Designing a nanobody against a Pseudomonas zinc-dependent protease

The target is membrane-associated Zn-dependent protease 1 from Pseudomonas, or possibly one domain of it.

Target sequence: MQSWAAGELHLNFHMGGSTNGSGFVGGTLINTGDEPVAHSYLVVTLLDAQCRPLRSVMESFDSIAAGQERSFRIAVGSDLKRYRLLSIKGFDAEGFELVAVDDSEAILKAREAEERAYCAQGKRSAAS

Starting nanobody: QVQLQESGGGLVQAGGSLRLSCAASGSISSIFQMDWDRQAPGKQRELVATITSSGNTFYADSVKGRFTISRDNAKNTVYLQMNSLKPEDTAVYYCNAAKSIYAIFDDKYWGQGTQVTVSS

Modelled complex:
């Protein structure tokens, strides 16, 4: 018997943004599988200018049908400058965990040295 | 540094279309994302559309389905195709660019803006 039909959750991309001093983390989830992702969530950690993690925010989503996508905008206020993706999880209707992938991983990894340099500079500025 | 120049604004009747262009020059190889924002008179600036360096797009709900952001890498130009324009779309439209990944608040490079006026 087959077990090849399942939901598969992809965070297609994510980004930070702000308007008029109000910040957000936005992006798009896509179910690339053949069955629904019945429940899912993202957790982002918010960082200060020295890249110290200060709090986390969770956004959850109802069912995402096979082949469908869900754009999101997580409001994060005005006081934290950066974020990290902490967790992506998706579950089927029975509550079993499904594959969940950050499709941005390769791009972000390729630019990791720039991020480390930014954070090192922020820490030096704060110590002055 | 990065220089941005918008063009393509103008006066158009409701239901019409315009295509805005944003040409980028300077140290552009490190740009992570480019946005279109707009500011109507007496209102706060708002994000309209985003395109990342990998081509992913993001839209404000008020423009989804009507506006399309795109990029021509050979010309280092980002476009905003605006269809089915409404008087509520009247604003100065600004192109901006960000270099930093993971940034919520970042130093951005801004163009001077281009006026779009939609008559009823």
């Amino acid at each position: 018997m087959q077990s090849w039909a399942a939901g598969e959750l992809h965070l297609n991309f994510h980004m930070g943004g702000s308007t008029n001093g109000s910040g957000f983390v936005g992006g798009t989830l896509i179910n690339t599988g053949d069955e629904p992702v019945a429940h899912s969530y993202l957790v982002v950690t918010l960082l200060d200018a020295q890249c110290r993690p200060l709090r986390s925010v969770m956004e959850s989503f109802d069912s995402i049908a096979a082949g469908q996508e869900r754009s999101f905008r997580i409001a994060v206020g005005s006081d934290l400058k950066r974020y990290r993706l902490l967790s992506i999880k998706g579950f089927d209707a029975e509550g079993f965990e499904l594959v969940a992938v950050d499709d941005s991983e390769a791009i972000l990894k390729a630019r990791e040295a720039e991020e480390r340099a930014y954070c090192a500079q922020g820490k030096r500025s704060a110590a002055s | 540094q990065v220089q941005l120049q918008e063009s393509g604004g103008g006066l158009v009747q409701a239901g019409g279309s315009l295509r805005l262009s944003c040409a980028a020059s300077g140290s552009i190889s490190s740009i992570f994302q480019m946005d279109w924002d707009r500011q109507a008179p007496g209102k706060q600036r708002e994000l309209v559309a985003t395109i990342t360096s990998s081509g992913n797009t993001f839209y404000a709900d008020s423009v989804k389905g009507r506006f399309t952001i795109s990029r021509d890498n050979a010309k280092n130009t980002v476009y905003l195709q605006m269809n089915s324009l409404k008087p509520e779309d009247t604003a100065v439209y600004y192109c901006n660019a960000a270099k930093s990944i993971y940034a919520i608040f970042d130093d951005k490079y801004w163009g001077q803006g281009t006026q779009v006026t939609v008559s009823s």

The site spans the target's strands and loops around N12–G27 and S71–R84, together with helical residues between S104 and Y118. Numbering runs sequentially along each chain, without an antibody scheme. All structures and binding outcomes here come from computational prediction, and none has been measured.

Each candidate is compared with its parent, the best design so far. Mutated residues belong to the binder, and the residues they touch belong to the target.

1. Q: In CDR3, I104 rests against G23, V76 and K81–Y83, while F105 covers S18, G21–G23 and S78. Does I104->R/F105->I improve predicted binding? A: No, it is a large regression. The model cannot place this candidate reliably, so its contacts are unknown. Putting a charge beside target K81 and R82 may be costly, as may losing the ring.

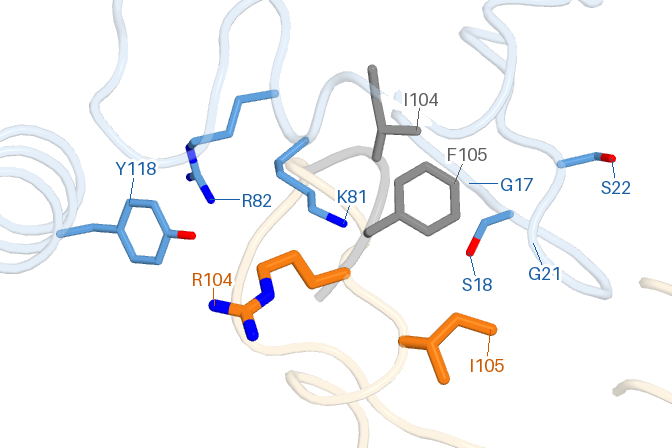
I104->R/F105->I is laid onto the parent's pose near target S18, K81 and R82, with old side chains gray, new ones orange and target residues blue. Here and below, any dashes link polar atoms that lie close in one sampled model; only those that persist from model to model count as bonds in the text.

2. Q: Binder I101 touches R82, L108, R111 and E115, A103 grazes the strands, and I104 and F105 flank G23. Would I101->L/A103->G/I104->F/F105->G give a better hit? A: No, a predicted setback. L101 bonds to the G16 backbone and F104 reaches F24, V25 and L80, but the glycines contribute little. Lost packing and a floppier loop may outweigh the gains.

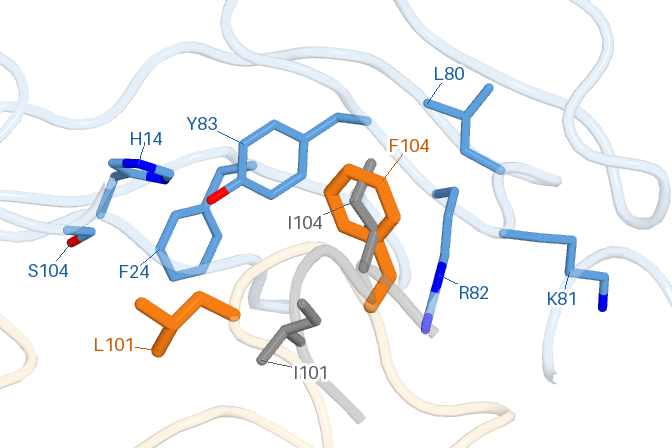
I104->F and I101->L are shown with target H14, F24, L80 and Y83.

3. Q: Binder S30 bonds to R111, F58 lies over F13 and M15, Y102 meets Y83, R84, L108 and E115, and A103 skims the strands. What's the verdict on S30->L/F58->D/Y102->D/A103->Y? A: Strongly unfavourable, with much weaker binding expected. No dependable pose emerges. Replacing two packed rings with acids is a plausible cause, though no mutation is isolated.

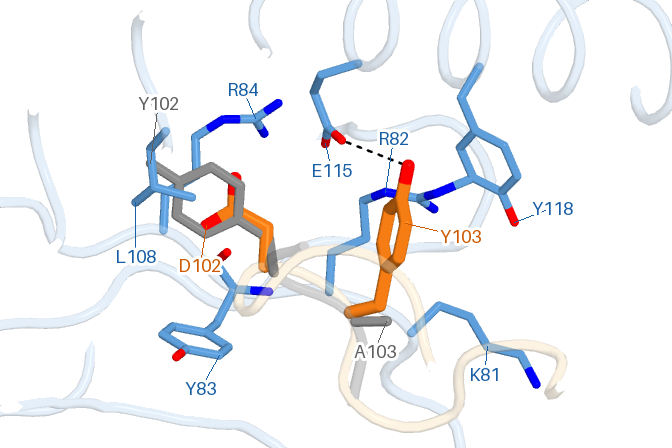
Y102->D and A103->Y appear beside target Y83, R84, E115 and Y118.

4. Q: Binder T57 only brushes F13, while I104 contacts G23, V76 and K81–Y83 and bonds to S18. Is T57->D/I104->L an improvement? A: No, a modelled regression. D57 stays peripheral. L104 gains L80 but loses G23 and S18, and binder F58 leaves target R73. Side-chain shape at 104 may matter, although the new acid could share the blame.

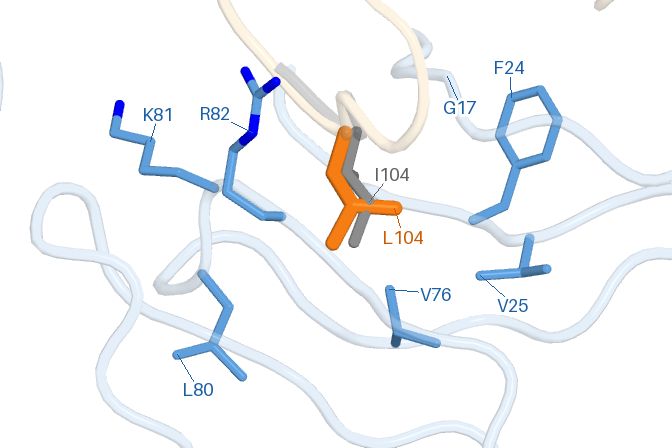
I104->L is drawn among target F24, V76, L80 and K81.

5. Q: Binder F32, in CDR1, leans on R111, as does I101, which also touches R82, L108 and E115. Would swapping the parent for F32->K/I101->L help? A: No, a large computed setback. L101 keeps only L108, and K32 still lies against R111, now bringing two positive charges together. Repulsion probably compounds the thinner helix contact.

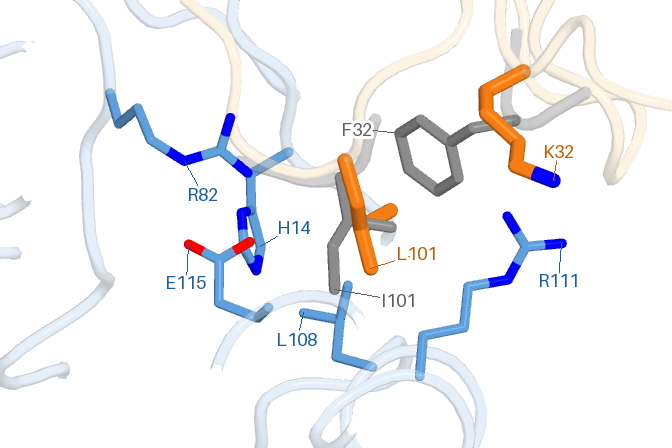
F32->K/I101->L is shown with target L108, R111 and E115.

6. Q: Binder I101 and Y102 together bridge the R82–R84 strand and the helix. How does I101->V/Y102->S fare? A: Unfavourably, with weaker predicted binding. V101 retains L108 and R111. S102 hydrogen-bonds to Y83 but gives up R84, L108 and E115, suggesting that these smaller side chains leave too much space unfilled.

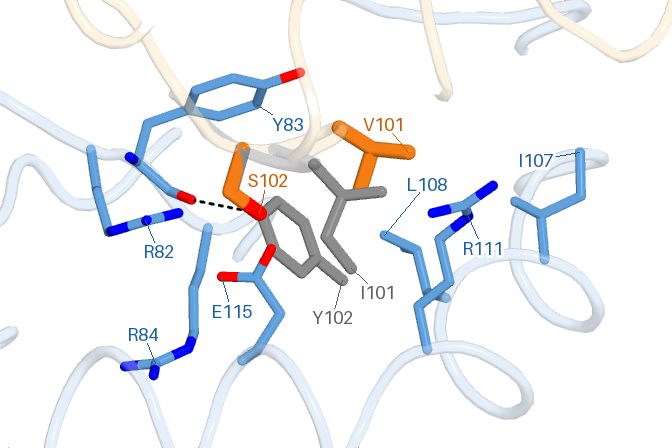
I101->V/Y102->S appears with target Y83, R84, L108 and R111.

7. Q: The backbone of binder S30 bonds to R111, and I104 occupies the pocket by V76 and Y83. Does S30->A/I104->D improve binding? A: No, the prediction is a regression. A30 keeps its bond, but D104 leaves the pocket and hydrogen-bonds to Y118. Binder S100 and I101 also release target R82. The cost of burying an acid likely drives the shift.

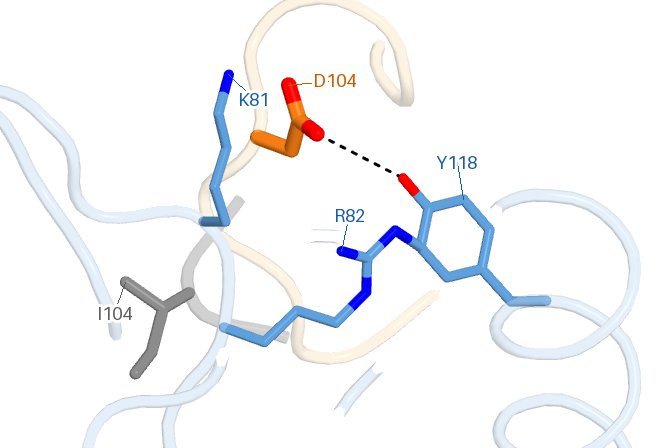
I104->D is shown near target K81, R82 and Y118, with the parent laid onto the new pose.

8. Q: Binder Q33 and A103 lightly touch the strands near G16, while I101 and Y102 both reach L108 and E115. Would Q33->R/I101->L/Y102->F/A103->F make a better hit? A: No, a setback in the model. R33 and L101 engage M15 and G16, and F103 meets R82 and Y118. F102 gains H14 but loses R84 and E115. The loop may be seated less well, but the contacts single out no culprit.

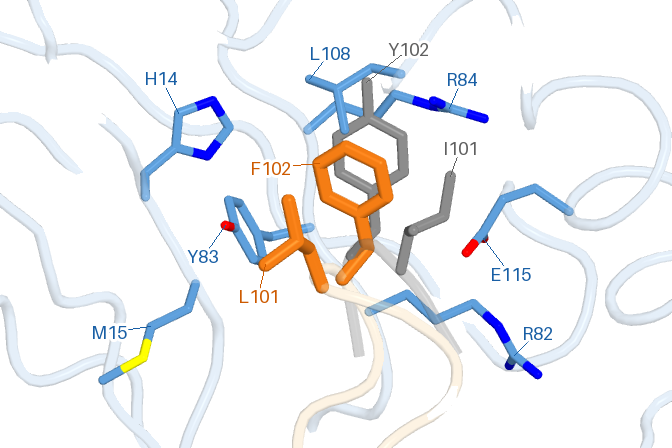
Y102->F and I101->L are drawn with target H14, M15, Y83 and E115.

9. Q: In CDR2, N56 touches F13, and F58 spans F13, M15, G26 and R73. What's the verdict on N56->A/F58->M? A: Very unfavourable, with far weaker computed binding. Both new residues contact only F13, and binder I101 shifts toward target H14 and G16. A broad ring probably covers this strand surface better than a flexible methionine.

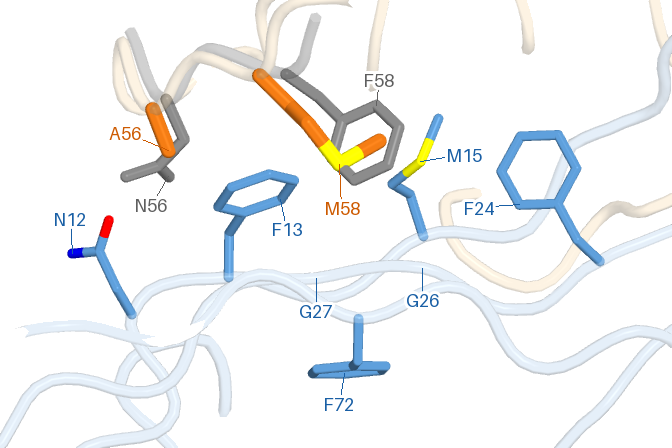
N56->A/F58->M appears against target F13, M15 and G26.

10. Q: Binder T52, N56 and F58 gather around F13, the first only loosely, and I104 sits by V76 and Y83. Is T52->I/N56->L/F58->W/I104->Y an improvement? A: No, a predicted regression. CDR2 packs more widely, with W58 reaching F24 and G27, but Y104 abandons the pocket for Y118. The pocket may not accept a hydroxyl, and vacating it could mask any CDR2 benefit.

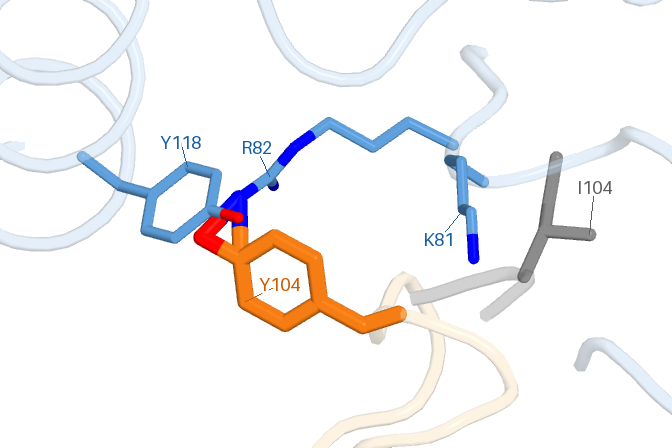
I104->Y is shown near target K81, R82 and Y118, with the parent overlaid on the new pose.

11. Q: Binder F32 touches R111, Q33 grazes M15 and G16, N56 meets F13, and I104 holds the V76 pocket. Would replacing the parent with F32->V/Q33->R/N56->K/I104->F help? A: Yes, predicted binding improves, and this becomes the parent. V32 keeps R111, R33 lies along M15 and bonds to the G16 backbone, and K56 bonds to N12. F104 adds G16, F24, V25 and L80. Fuller nonpolar packing plausibly helps, but credit is shared, and F104 and R33 have each appeared in a losing combination.

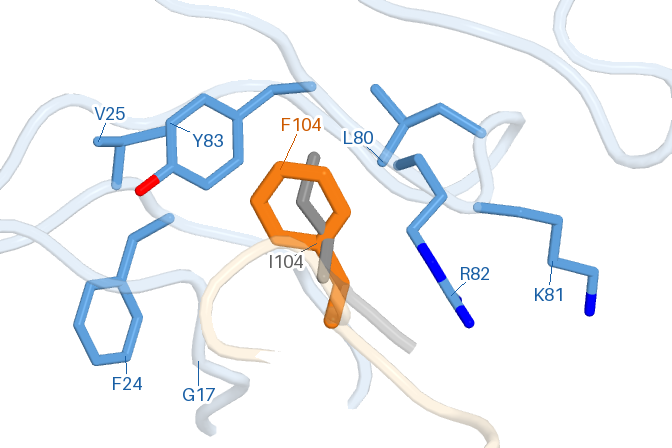
I104->F is drawn among target F24, V25, L80 and Y83.

12. Q: Binder Y102 lies against Y83, R84, L108 and E115. What's the verdict on Y102->R? A: Sharply unfavourable, with much weaker modelled binding. R102 forms a salt bridge with E115 but loses R84, and binder F104 loses its bond to target S18. A positive charge near target R82 and R84 may cost more than the bridge returns.

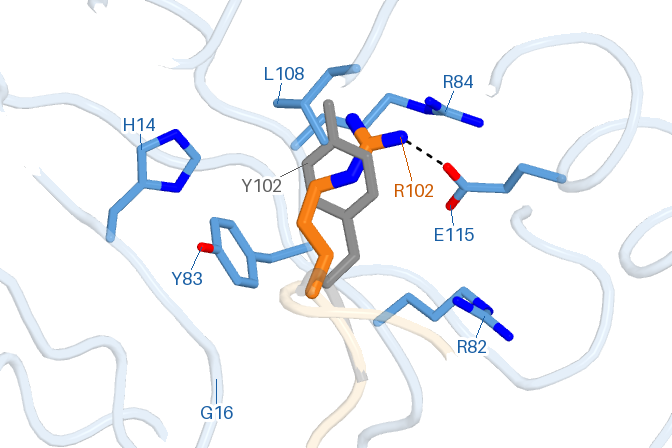
Y102->R appears with target R82, R84 and E115.

13. Q: Binder I101 now touches L108 and shares a backbone hydrogen bond with G16. Does I101->L improve binding? A: Yes, a predicted improvement, and it is carried forward. L101 keeps both contacts and adds M15, probably because branching farther from the backbone lets it span strand and helix. Earlier losses involving this mutation may reflect its companions or the different parent.

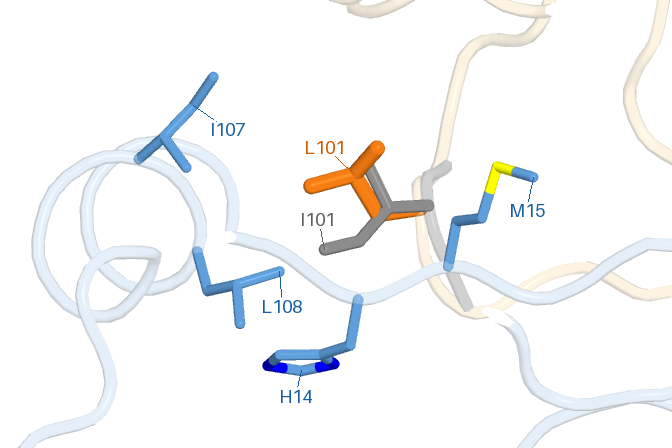
I101->L is shown with target H14, M15, I107 and L108.

14. Q: Binder Y102 contacts Y83, R84, L108 and E115, and A103 rests on R82. Would Y102->F/A103->F give a better hit? A: No, a large computed setback. As in candidate 8, F102 trades R84 and E115 for H14, and F103 reaches Y118. Binder L101 also loses target L108. Bulk at 103 may displace the loop, though the missing hydroxyl could matter too.

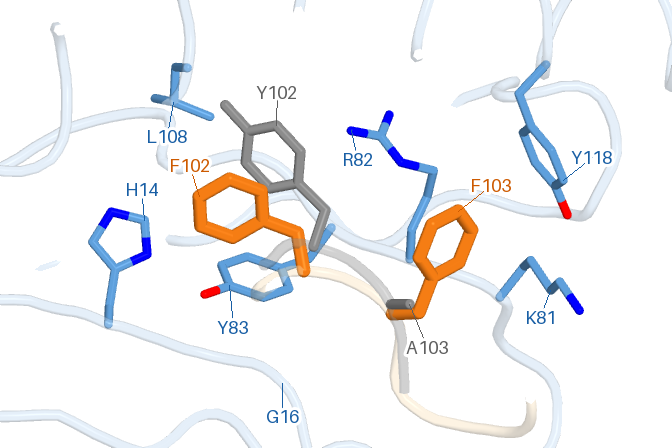
Y102->F/A103->F is drawn beside target H14, R82, Y83 and Y118.

15. Q: In this parent, the backbone of S29 bonds to R111. How does S29->H fare? A: Neutrally: predicted binding is about the same, and the parent stays. H29 makes only glancing contact with R111, which suggests that the lost bond contributes little.

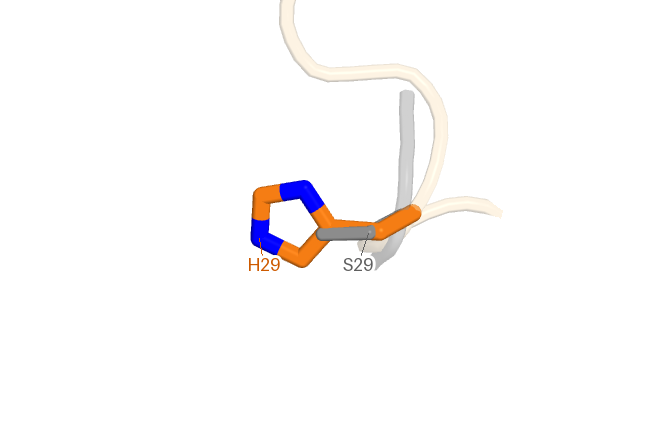
S29->H is shown with no target residue close enough to draw.

16. Q: Binder S29 bonds to R111, R33 engages M15 and G16, F104 fills the pocket, and F105 covers S18, S22, G23 and S78. Is S29->T/R33->L/F104->I/F105->G an improvement? A: No, a large regression is predicted. T29 and G105 largely lose contact, L33 touches F13 and M15 without the G16 bond, and I104 no longer reaches F24, V25 or L80. Removing both rings probably weakens the central packing, and binder R45–L47 also lose contacts with target T19 and N20.

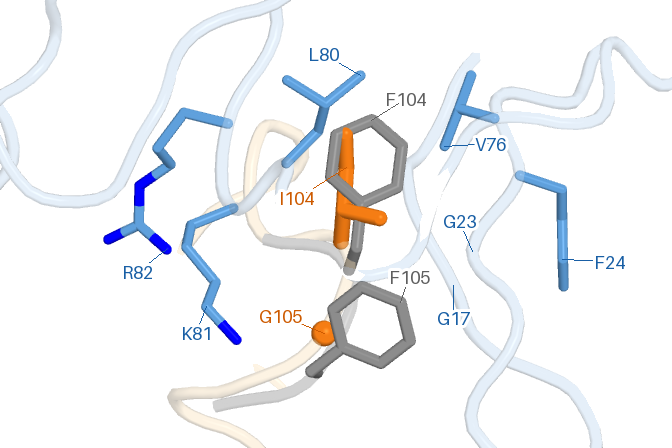
F104->I and F105->G appear with target G23, F24, V76 and L80.

17. Q: Binder S30 now only brushes R111, and A103 sits against R82. Would swapping the parent for S30->R/A103->T help? A: Yes, a modelled improvement, and both mutations are kept. R30 forms a salt bridge with E114, bonds to the A110 backbone and lies along R111, while T103 hydrogen-bonds to R82. These polar contacts seem to outweigh repulsion from target R111, though neither mutation is tested alone.

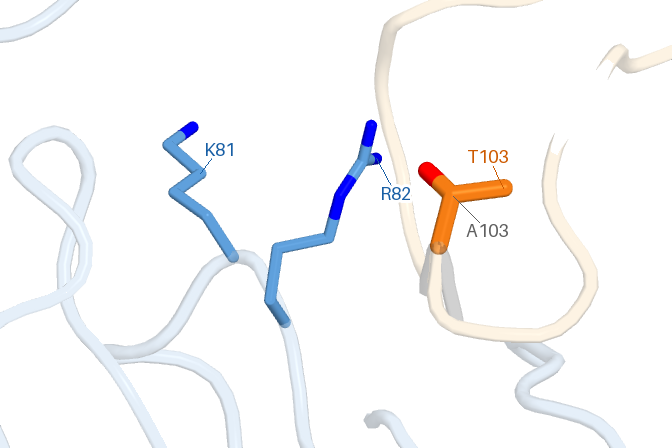
A103->T is shown beside target K81 and R82.

18. Q: Binder Y102 still meets Y83, R84, L108 and E115. What's the verdict on Y102->I? A: Neutral. Expected binding is essentially unchanged, so the parent stays. I102 retains Y83 and E115 and makes a backbone bond with Y83, which may offset losing R84 and L108. A ring appears dispensable here.

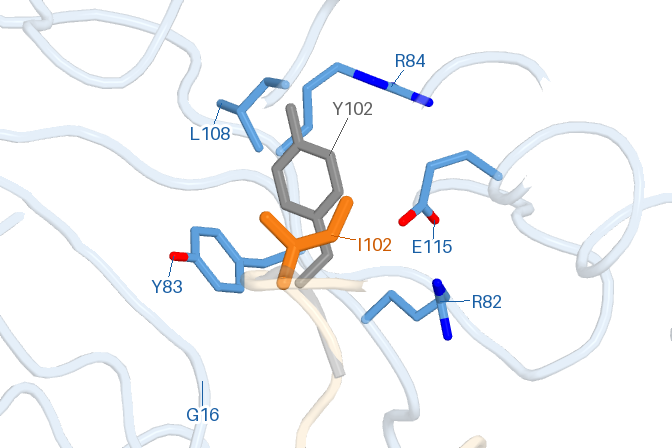
Y102->I is drawn with target Y83, R84, L108 and E115.

The best design overall is candidate 17, which carries S30->R/F32->V/Q33->R/N56->K/I101->L/A103->T/I104->F. It is predicted to bind far better than the starting nanobody, and its interface is modelled with confidence.

Final sequence: QVQLQESGGGLVQAGGSLRLSCAASGSISRIVRMDWDRQAPGKQRELVATITSSGKTFYADSVKGRFTISRDNAKNTVYLQMNSLKPEDTAVYYCNAAKSLYTFFDDKYWGQGTQVTVSS

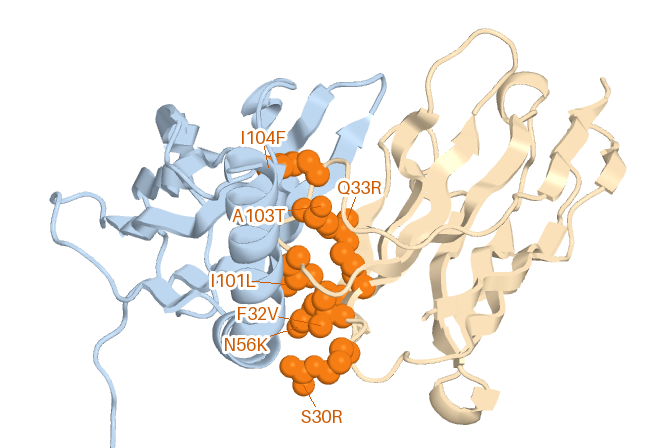
The whole final complex shows the target in pale blue, the binder in pale orange and the side chains changed from the start as orange spheres.

The predictions favour a binder anchored by CDR3. Binder F104 fills the pocket lined by target F24, V25, V76, L80 and Y83, with binder F105 covering the neighbouring loop. Leucine at 101 links target M15 to the helix and is the only gain shown by a single mutation. Position 102 suits a sizeable uncharged residue that keeps contact with target Y83 and E115, as tyrosine and isoleucine do. At 103, a compact threonine can bond to target R82.

Around this core, the models favour binder F58 over target F13 and M15, binder R33 reaching target G16, and binder R30 pairing with target E114. Binder V32 and K56 add packing at the edges, although their separate contributions are unknown.

The predictions argue against charged residues or tyrosine at 104, charge or serine at 102, large rings at 103, lysine at 32, and removing the rings at 58 or 105. Most of these warnings come from combined mutations, so they are less certain than the one against arginine at 102.